# Mutating a minibinder against an archaeal DJ-1/PfpI domain

The target is the DJ-1/PfpI domain-containing protein from *Candidatus Nanopusillus* sp.

Target sequence: MILLFCGQIKFMNLILIPRRGFFDEDLLNLAEIINQRFFIATKNREIAIGKYGTRVIPDFSIYEILKSTINAFDNLFIIADEGWKDLYDTDTKTLIARFSVYPRKIFAISLAPILLAKSGFLSGKIATYNNKDFPEYEKLFMKYGVRLVDFPVFKHENIITCKGRETLPLIKKYL

Starting binder, the first template: MPRRSAYRARVRVDGGPIATFLINDAIVRSLDDAALLRLLAADDRRAPVRVEEARQLPDGAYLRGRDDRGERLEVWLRRIR

Predicted starting complex, target first:
Amino acid sequence: MILLFCGQIKFMNLILIPRRGFFDEDLLNLAEIINQRFFIATKNREIAIGKYGTRVIPDFSIYEILKSTINAFDNLFIIADEGWKDLYDTDTKTLIARFSVYPRKIFAISLAPILLAKSGFLSGKIATYNNKDFPEYEKLFMKYGVRLVDFPVFKHENIITCKGRETLPLIKKYL
Amino acid sequence: MPRRSAYRARVRVDGGPIATFLINDAIVRSLDDAALLRLLAADDRRAPVRVEEARQLPDGAYLRGRDDRGERLEVWLRRIR
Repeated sequence: MILLFCGQIKFMNLILIPRRGFFDEDLLNLAEIINQRFFIATKNREIAIGKYGTRVIPDFSIYEILKSTINAFDNLFIIADEGWKDLYDTDTKTLIARFSVYPRKIFAISLAPILLAKSGFLSGKIATYNNKDFPEYEKLFMKYGVRLVDFPVFKHENIITCKGRETLPLIKKYL
Repeated sequence: MPRRSAYRARVRVDGGPIATFLINDAIVRSLDDAALLRLLAADDRRAPVRVEEARQLPDGAYLRGRDDRGERLEVWLRRIR
């Protein structure tokens, strides 16, 4: 285990993606942006396939993380387009809740903010999302009590939402 | 000092279309060359794979082998920077 090297810095990153329905370059660009150790999870440890065919070999399932067999993580990144629906369940909500407590942070990219909203983590809060590609979601965010802004990235307490695509590098200031 | 977390792998079978993979360094380090070729390039993960070439590159590796049907399996690993 490399924890002893990371233990000097204590900076571990977890990226959650659905099996399908995420933008490949959001993930690949995030991997370049995170200058520290990261691990990738899918719900059931499936090989994930992006919208443009990139296959992703995950490190963990959500269940494995929740059973404490995994080292502590400081940040959760969720990347999803249409695939956010496949992540919506009790285990995912439990995982998100573990990162909703300071000093941990949650980054939700592209359409992943709607997963947070539906799960109850953005009610009454300010957020952004990929409204360029998914304008039809605006009313659903309002239904869940989210106050949308049109900034590329927005931090509300420990939750950072981001439109993704070319704006993804702007999350660096919160890393 | 940069830390390696993952590789972008390009995979080709018998000169066919290139598939792209993202795979964490921890998984790559846990596998020998034949197992890595089997994971990324072989359709049947239980099929025997014979390694023909394993070459270290400045930012990754190149692996070549064959499955039990004689298909040529190629993998280029490049570190994500």

Every structure and every outcome below was computed; none of the binding was measured.

## Helix 2 and the middle of strand 2

The first mutant carried tyrosine in place of Leu40, on the binder's second helix. It was predicted to bind more weakly than the template. Leu40 had rested its greasy side chain against the target's Ile57, and with Tyr40 the model no longer placed the residue with confidence. A plausible reason is size and polarity: tyrosine is bulkier than leucine and brings a hydroxyl to a contact that had been purely hydrophobic. The template stayed as it was.

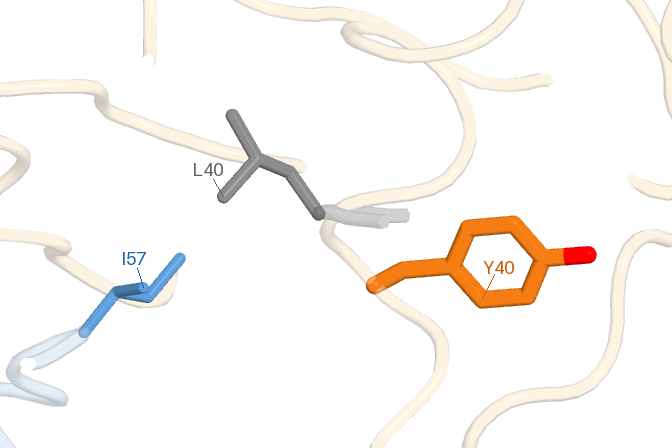
Tyrosine in place of Leu40, with the old side chain in gray, the new one in orange and the target's Ile57 in blue. Only one of the repeated predictions is pictured each time, with dashes for its possible hydrogen bonds; the text goes by what most predictions agree on, which may be fewer bonds.

Next came valine in place of Leu22, in the binder's second strand. The prediction put this mutant level with the template. Leu22 had reached into a hydrophobic patch of the target formed by Leu27, Leu28, Ile40 and Val56, while its backbone hydrogen-bonded to the backbone of Arg55 and Ile57. Val22 kept those backbone bonds and the contact with Val56, but lost the other three side chains. Elsewhere, the binder's Ile27 lost its contact with Ile57. Valine is shorter but still hydrophobic, which may be why the change was tolerated. The template was not replaced.

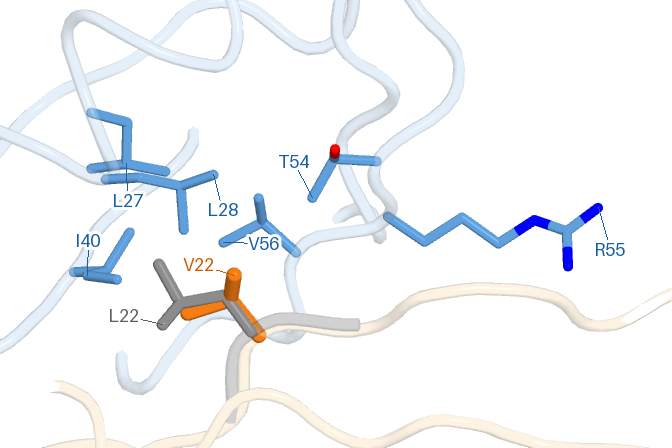
Valine in place of Leu22, near the target's Leu27, Leu28, Ile40, Thr54, Arg55 and Val56.

The following mutation was tryptophan in place of Phe21, the neighboring residue in strand 2. This mutant came out behind in the prediction. Phe21 had lain against the target's Arg55 and Ile57, and Trp21 touched the same two residues. The binder's Arg78 even gained a salt bridge with the target's Glu32, while Ile27 lost its contact with Asp59. The larger aromatic ring may have disturbed its surroundings, but the contacts alone don't settle the matter. Phe21 stayed in the template.

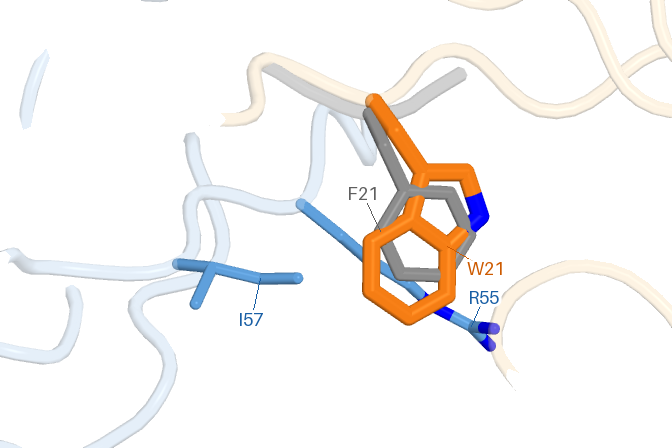
Tryptophan in place of Phe21, beside the target's Arg55 and Ile57.

## The loops at the two ends of the chain

At the binder's C-terminus, lysine was tried in place of Arg81. It was predicted to be tolerated, with no real change either way. Arg81 had made only a slight contact with the target's Glu32, and Lys81 made an equally light one with Asn35. Both side chains are long and positively charged, so little of the chemistry changed at what seems to be a marginal position. Arg81 was kept.

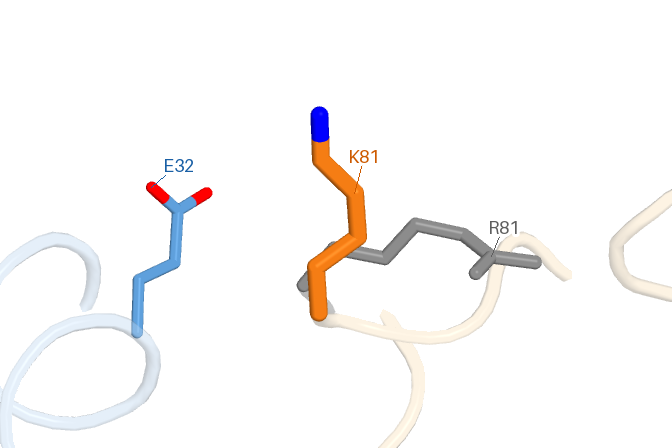
Lysine in place of Arg81, near the target's Glu32.

In the N-terminal loop, the next mutant had tyrosine in place of Arg3. Again the prediction hardly moved. Arg3 had brushed the target's Arg37, whereas Tyr3 held no lasting contact with the target. Exchanging a charged side chain for an aromatic one mattered little here, presumably because the original contact was so slight. The template still had Arg3.

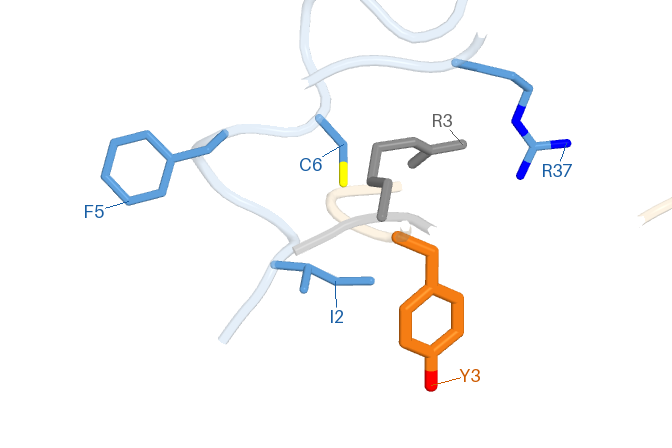
Tyrosine in place of Arg3, with the target's Ile2, Phe5, Cys6 and Arg37.

Two residues along the same loop, glutamate replaced Ser5. This mutation was predicted to be damaging. Ser5 had sat lightly against the target's Arg37 and Phe38, and Glu5 could not be placed with confidence. A negative charge might have been expected to suit Arg37, so charge attraction does not account for the result, and the contacts offer no clear alternative. Ser5 remained.

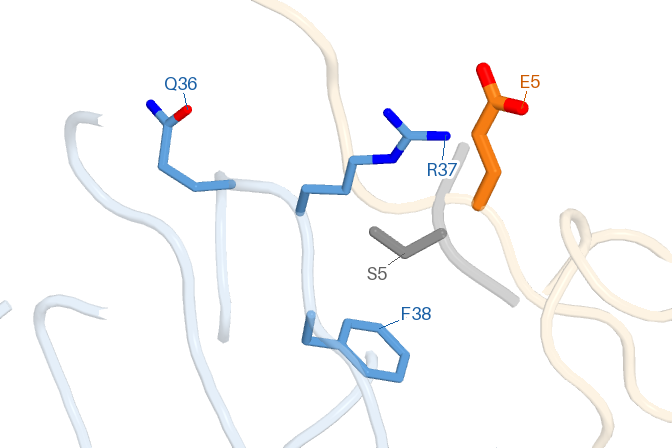
Glutamate in place of Ser5, near the target's Gln36, Arg37 and Phe38.

## Strand 1, strand 2 and helix 1

One mutant combined three mutations: asparagine in place of Arg8 in strand 1, phenylalanine in place of Leu22 in strand 2, and alanine in place of Ile27 at the first helix. It fell far behind the template in the prediction. Arg8 had only grazed the target's Leu28, but Leu22 had filled the patch around Leu27, Leu28, Ile40 and Val56, and Ile27 had covered Ile57 and Asp59. None of the three new residues was placed with confidence. Phenylalanine may be too bulky for the patch and alanine too small to replace isoleucine, but with the changes made together, the blame cannot be divided. All three were dropped.

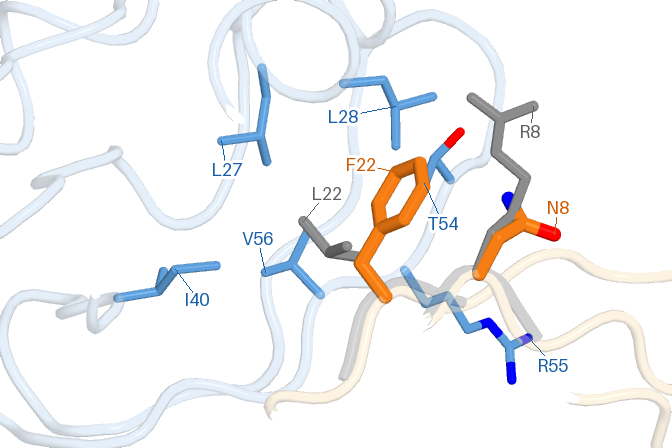
Phenylalanine in place of Leu22 and asparagine in place of Arg8, laid onto the earlier design's pose, with the target's Leu27, Leu28, Ile40, Thr54, Arg55 and Val56.

Aspartate in place of Asn24, near the end of strand 2, was tested alone. The predicted loss of binding was large. Asn24 had been among the best-connected residues in the template: its side chain hydrogen-bonded to the target's Arg37 and Asp59 and to the backbone of Phe38. Asp24 is almost the same size but negatively charged, and the model lost its confident placement. Repulsion from the target's own negative Asp59 is a likely cause. Asn24 was retained.

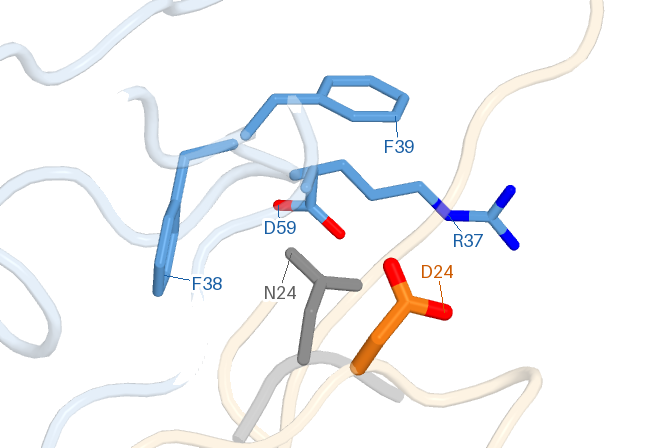
Aspartate in place of Asn24, near the target's Arg37, Phe38, Phe39 and Asp59.

Another triple mutant had leucine in place of Ala6 in strand 1, glutamate in place of Ile23 in strand 2, and glutamine in place of Leu40 in helix 2. It, too, was predicted to bind much more weakly. In the template, Ala6 touched the target's Phe38, while Ile23 and Leu40 both met Ile57. No confident arrangement survived for any of the new residues. Putting a charged and a polar side chain against Ile57 would plausibly hurt, yet the result belongs to the whole set and not to any one member. The template was unaltered.

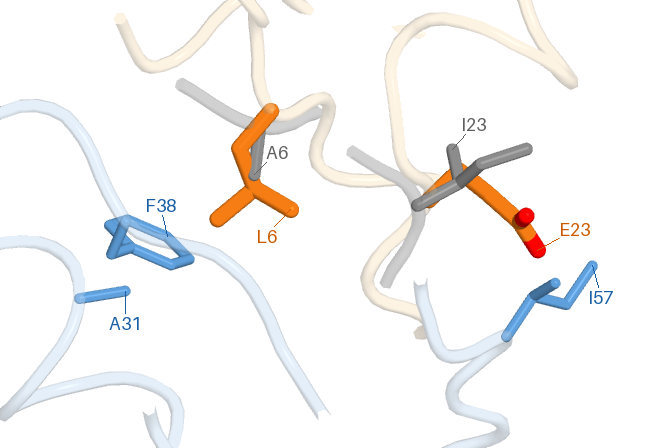
Leucine in place of Ala6 and glutamate in place of Ile23, with the target's Ala31, Phe38 and Ile57.

Histidine was then put in place of Arg8 on its own. The mutant came out behind in the prediction. Arg8 had made just a glancing contact with the target's Leu28, and His8 had no confident position. Histidine is shorter and usually carries less positive charge, but so slight an original contact does not really explain the loss. Arg8 stayed.

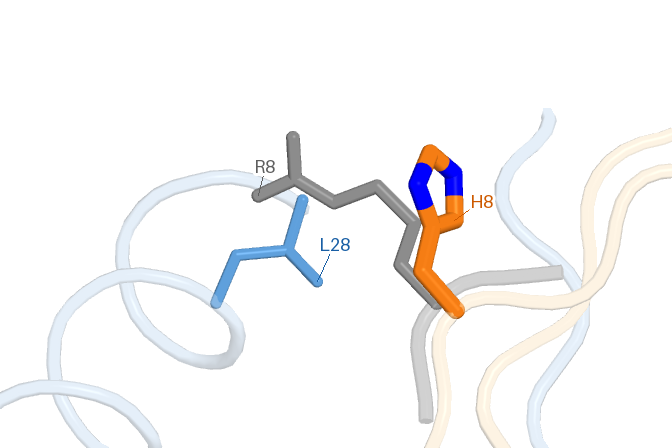
Histidine in place of Arg8, near the target's Leu28.

Alanine in place of Ile23 tested that strand 2 position by itself. It was predicted to be severely damaging. Ile23 had pressed against the target's Ile57, and Ala23, with most of the hydrophobic side chain removed, was not confidently placed. The lost bulk probably left Ile57 poorly covered. Ile23 was kept.

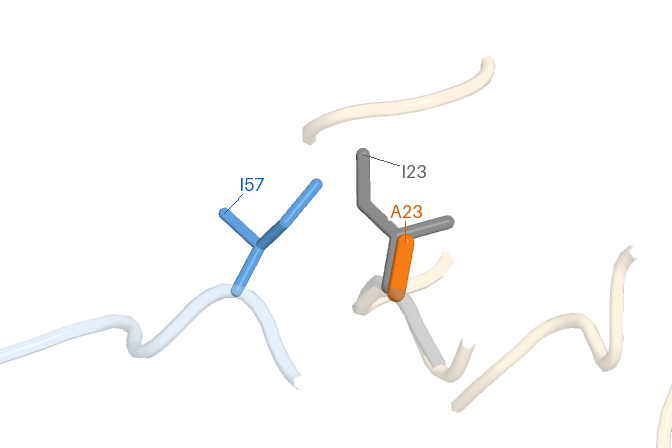
Alanine in place of Ile23, beside the target's Ile57.

Proline in place of Ile27 came next, at the first helix. This was also predicted to weaken binding greatly. Ile27 had touched the target's Ile57 and Asp59, and Pro27 had no confident pose against either. Proline has a smaller, rigid side chain and tends to disturb helices, so both the contact and the local fold may have suffered. The template kept Ile27.

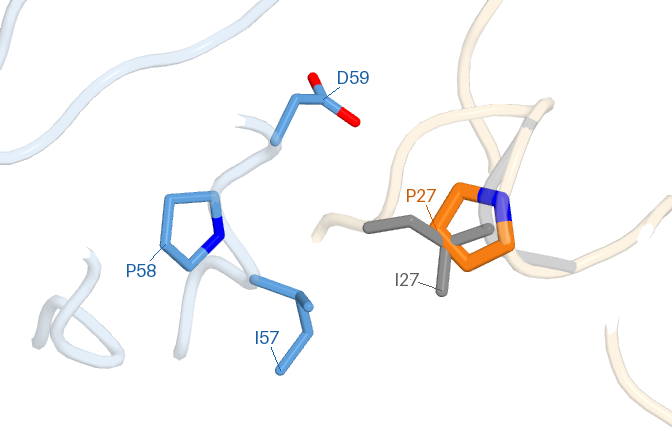
Proline in place of Ile27, with the target's Ile57, Pro58 and Asp59.

## The N-terminal loop and helix 1 again

Back in the N-terminal loop, threonine took the place of Arg4. This mutant was predicted to bind more tightly, by a clear margin. Arg4 had only skimmed the target's Arg37, and Thr4 had no steady contact with the target at all. Removing one of two nearby positive charges may have relieved some repulsion, though nothing in the contacts proves it. Thr4 was carried forward into a new template.

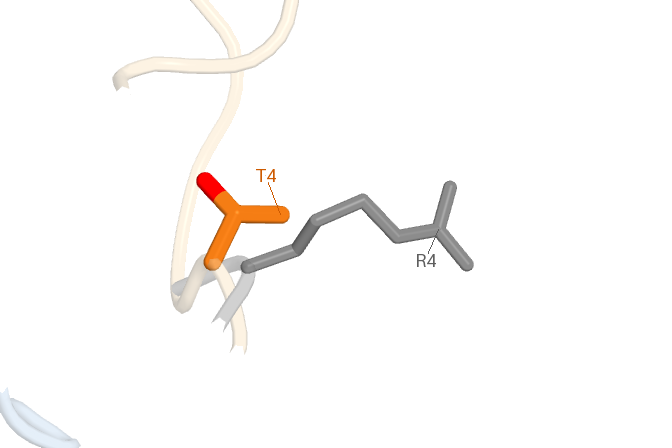
Threonine in place of Arg4, where no target residue is close enough to be drawn.

On this new template, threonine was also tried in place of Ile27. The prediction was far worse. Ile27 was now in contact with the target's Ile57, and Thr27 lost any confident placement. Threonine is smaller and carries a polar hydroxyl, a poor exchange for a hydrophobic side chain facing isoleucine. Ile27 stayed beside Thr4 in the template.

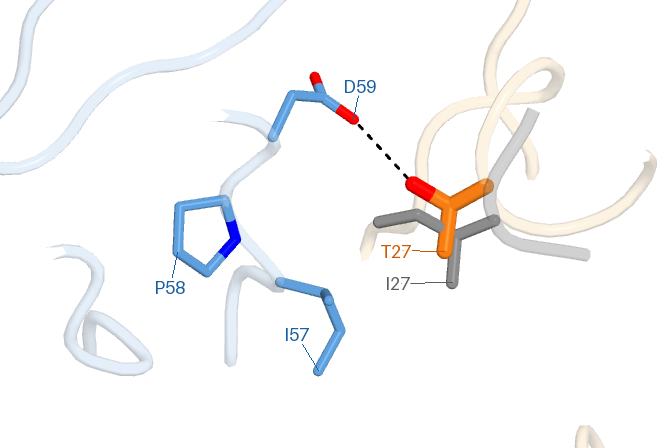
Threonine in place of Ile27, near the target's Ile57, Pro58 and Asp59.

## Strand 2 again

Phenylalanine in place of Asn24 was the next mutation. It was predicted to be strongly damaging. In the current template, Asn24's side chain hydrogen-bonded to the target's Asp59 and to the backbone of Phe38. Phe24 cannot form such side-chain bonds, is much larger, and was not confidently placed. The loss of polarity is a reasonable explanation. Asn24 remained.

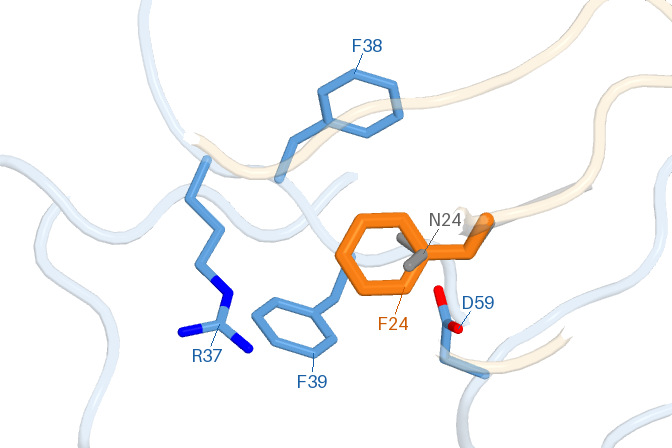
Phenylalanine in place of Asn24, with the target's Arg37, Phe38, Phe39 and Asp59.

Three strand 2 mutations were then combined: tryptophan in place of Phe21, valine in place of Leu22 and threonine in place of Asn24. The triple mutant came out far ahead in the prediction. Trp21 kept Arg55 and Ile57 and added the target's Ile47. Val22 kept its backbone bonds to Arg55 and Ile57 and its contact with Val56, while giving up Leu27, Leu28 and Ile40. Thr24 lost the bond to Phe38's backbone but still hydrogen-bonded to Asp59, and it now touched Ile40.

Elsewhere, the binder's Ser5 gained a hydrogen bond to the backbone of Gln36, Ala26 met Phe39, and Leu39 met Ile57. Threonine is small, uncharged and still able to hydrogen-bond, which may suit the space beside Asp59. The gain belongs to the combination, however; on the starting template, the tryptophan alone had looked worse and the valine neutral. All three mutations entered the template.

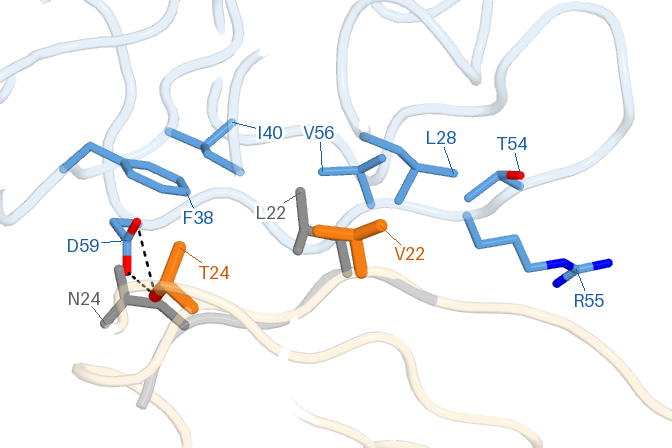
Valine in place of Leu22 and threonine in place of Asn24, near the target's Leu28, Phe38, Ile40, Thr54, Arg55, Val56 and Asp59.

Threonine in place of Ala19, at the start of the same strand, followed. It was predicted to be advantageous, a plain step up from the template. Ala19 had no steady contact with the target, and Thr19 gained only a faint one with Arg55. That is too little to explain the result; threonine's general preference for strands may have helped. Thr19 joined the template.

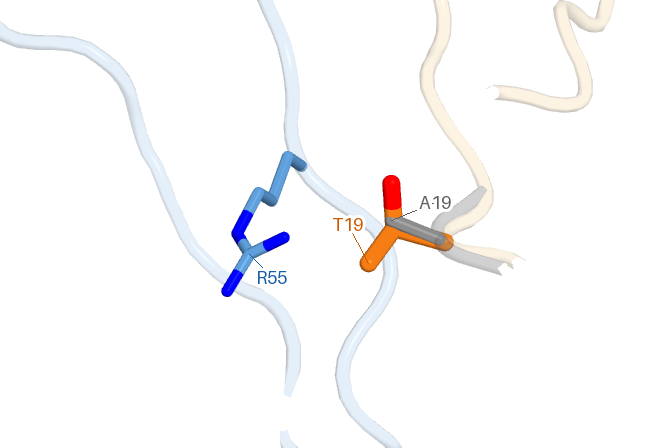
Threonine in place of Ala19, near the target's Arg55.

## Strand 1 again

Leucine in place of Ala6 was now tested alone. The mutant was predicted to bind far more weakly, even though its placement was confident. Leu6 kept the target's Phe38 and added Ala31, and the nearby N-terminal residues gained contacts with Gln36, Arg37 and Phe38. In exchange, Val22 lost Val56, Ile27 lost Asp59 and Ile80 lost Ala31. The larger side chain may have shifted the binder, gaining contacts at one edge while loosening others. Ala6 was kept.

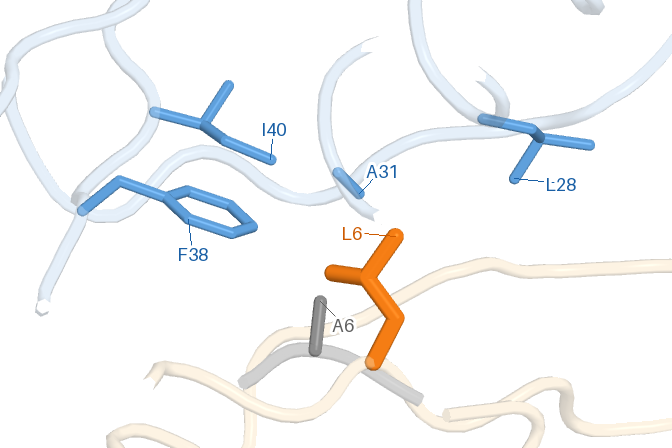
Leucine in place of Ala6, with the target's Leu28, Ala31, Phe38 and Ile40.

The best design overall was therefore the template carrying Thr4, Thr19, Trp21, Val22 and Thr24, predicted to bind far more tightly than the starting binder.

Final binder: MPRTSAYRARVRVDGGPITTWVITDAIVRSLDDAALLRLLAADDRRAPVRVEEARQLPDGAYLRGRDDRGERLEVWLRRIR

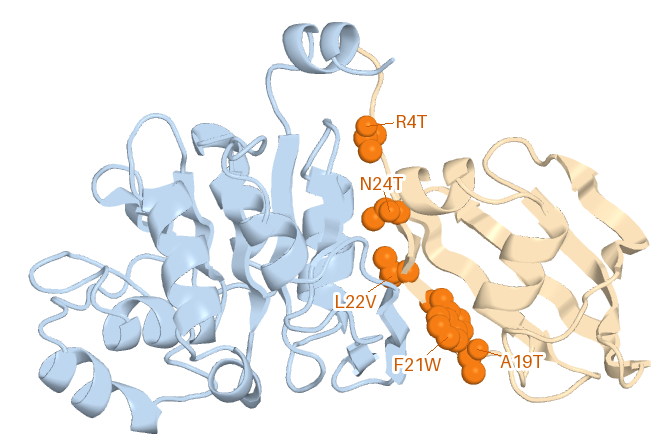
The whole final complex, with the target in pale blue, the binder in pale orange and the side chains that differ from the start as orange spheres.

## What this target wants from a binder

The predictions favor a binder whose second strand runs along the target's Arg55 to Ile57, with backbone hydrogen bonds from Thr20 and Val22. Around the target's Ile57, they favor hydrophobic side chains of adequate size. Ile23 and Ile27 carry much of this contact: alanine at 23 and proline or threonine at 27 were each predicted to be severely damaging. Leucine at 40 was preferred to tyrosine.

Position 21 wants an aromatic residue as far as was tested, but tryptophan looked useful only in combination. At position 22, valine was as good as leucine when tested alone. Position 24, beside the target's Asp59, favors a small, uncharged side chain that can hydrogen-bond: asparagine served, threonine worked within the winning combination, and aspartate and phenylalanine were both heavily penalized. Position 6, against the target's Phe38, favors alanine over the bulkier leucine.

At the edges, the predictions advise against glutamate at 5 and histidine at 8, and favor threonine at 4 and 19, though the contacts explain these preferences poorly. Changes at 3 and 81 made little difference. Above all, the predictions favor keeping the hydrophobic cover over Ile57 intact and avoiding negative charge beside Asp59.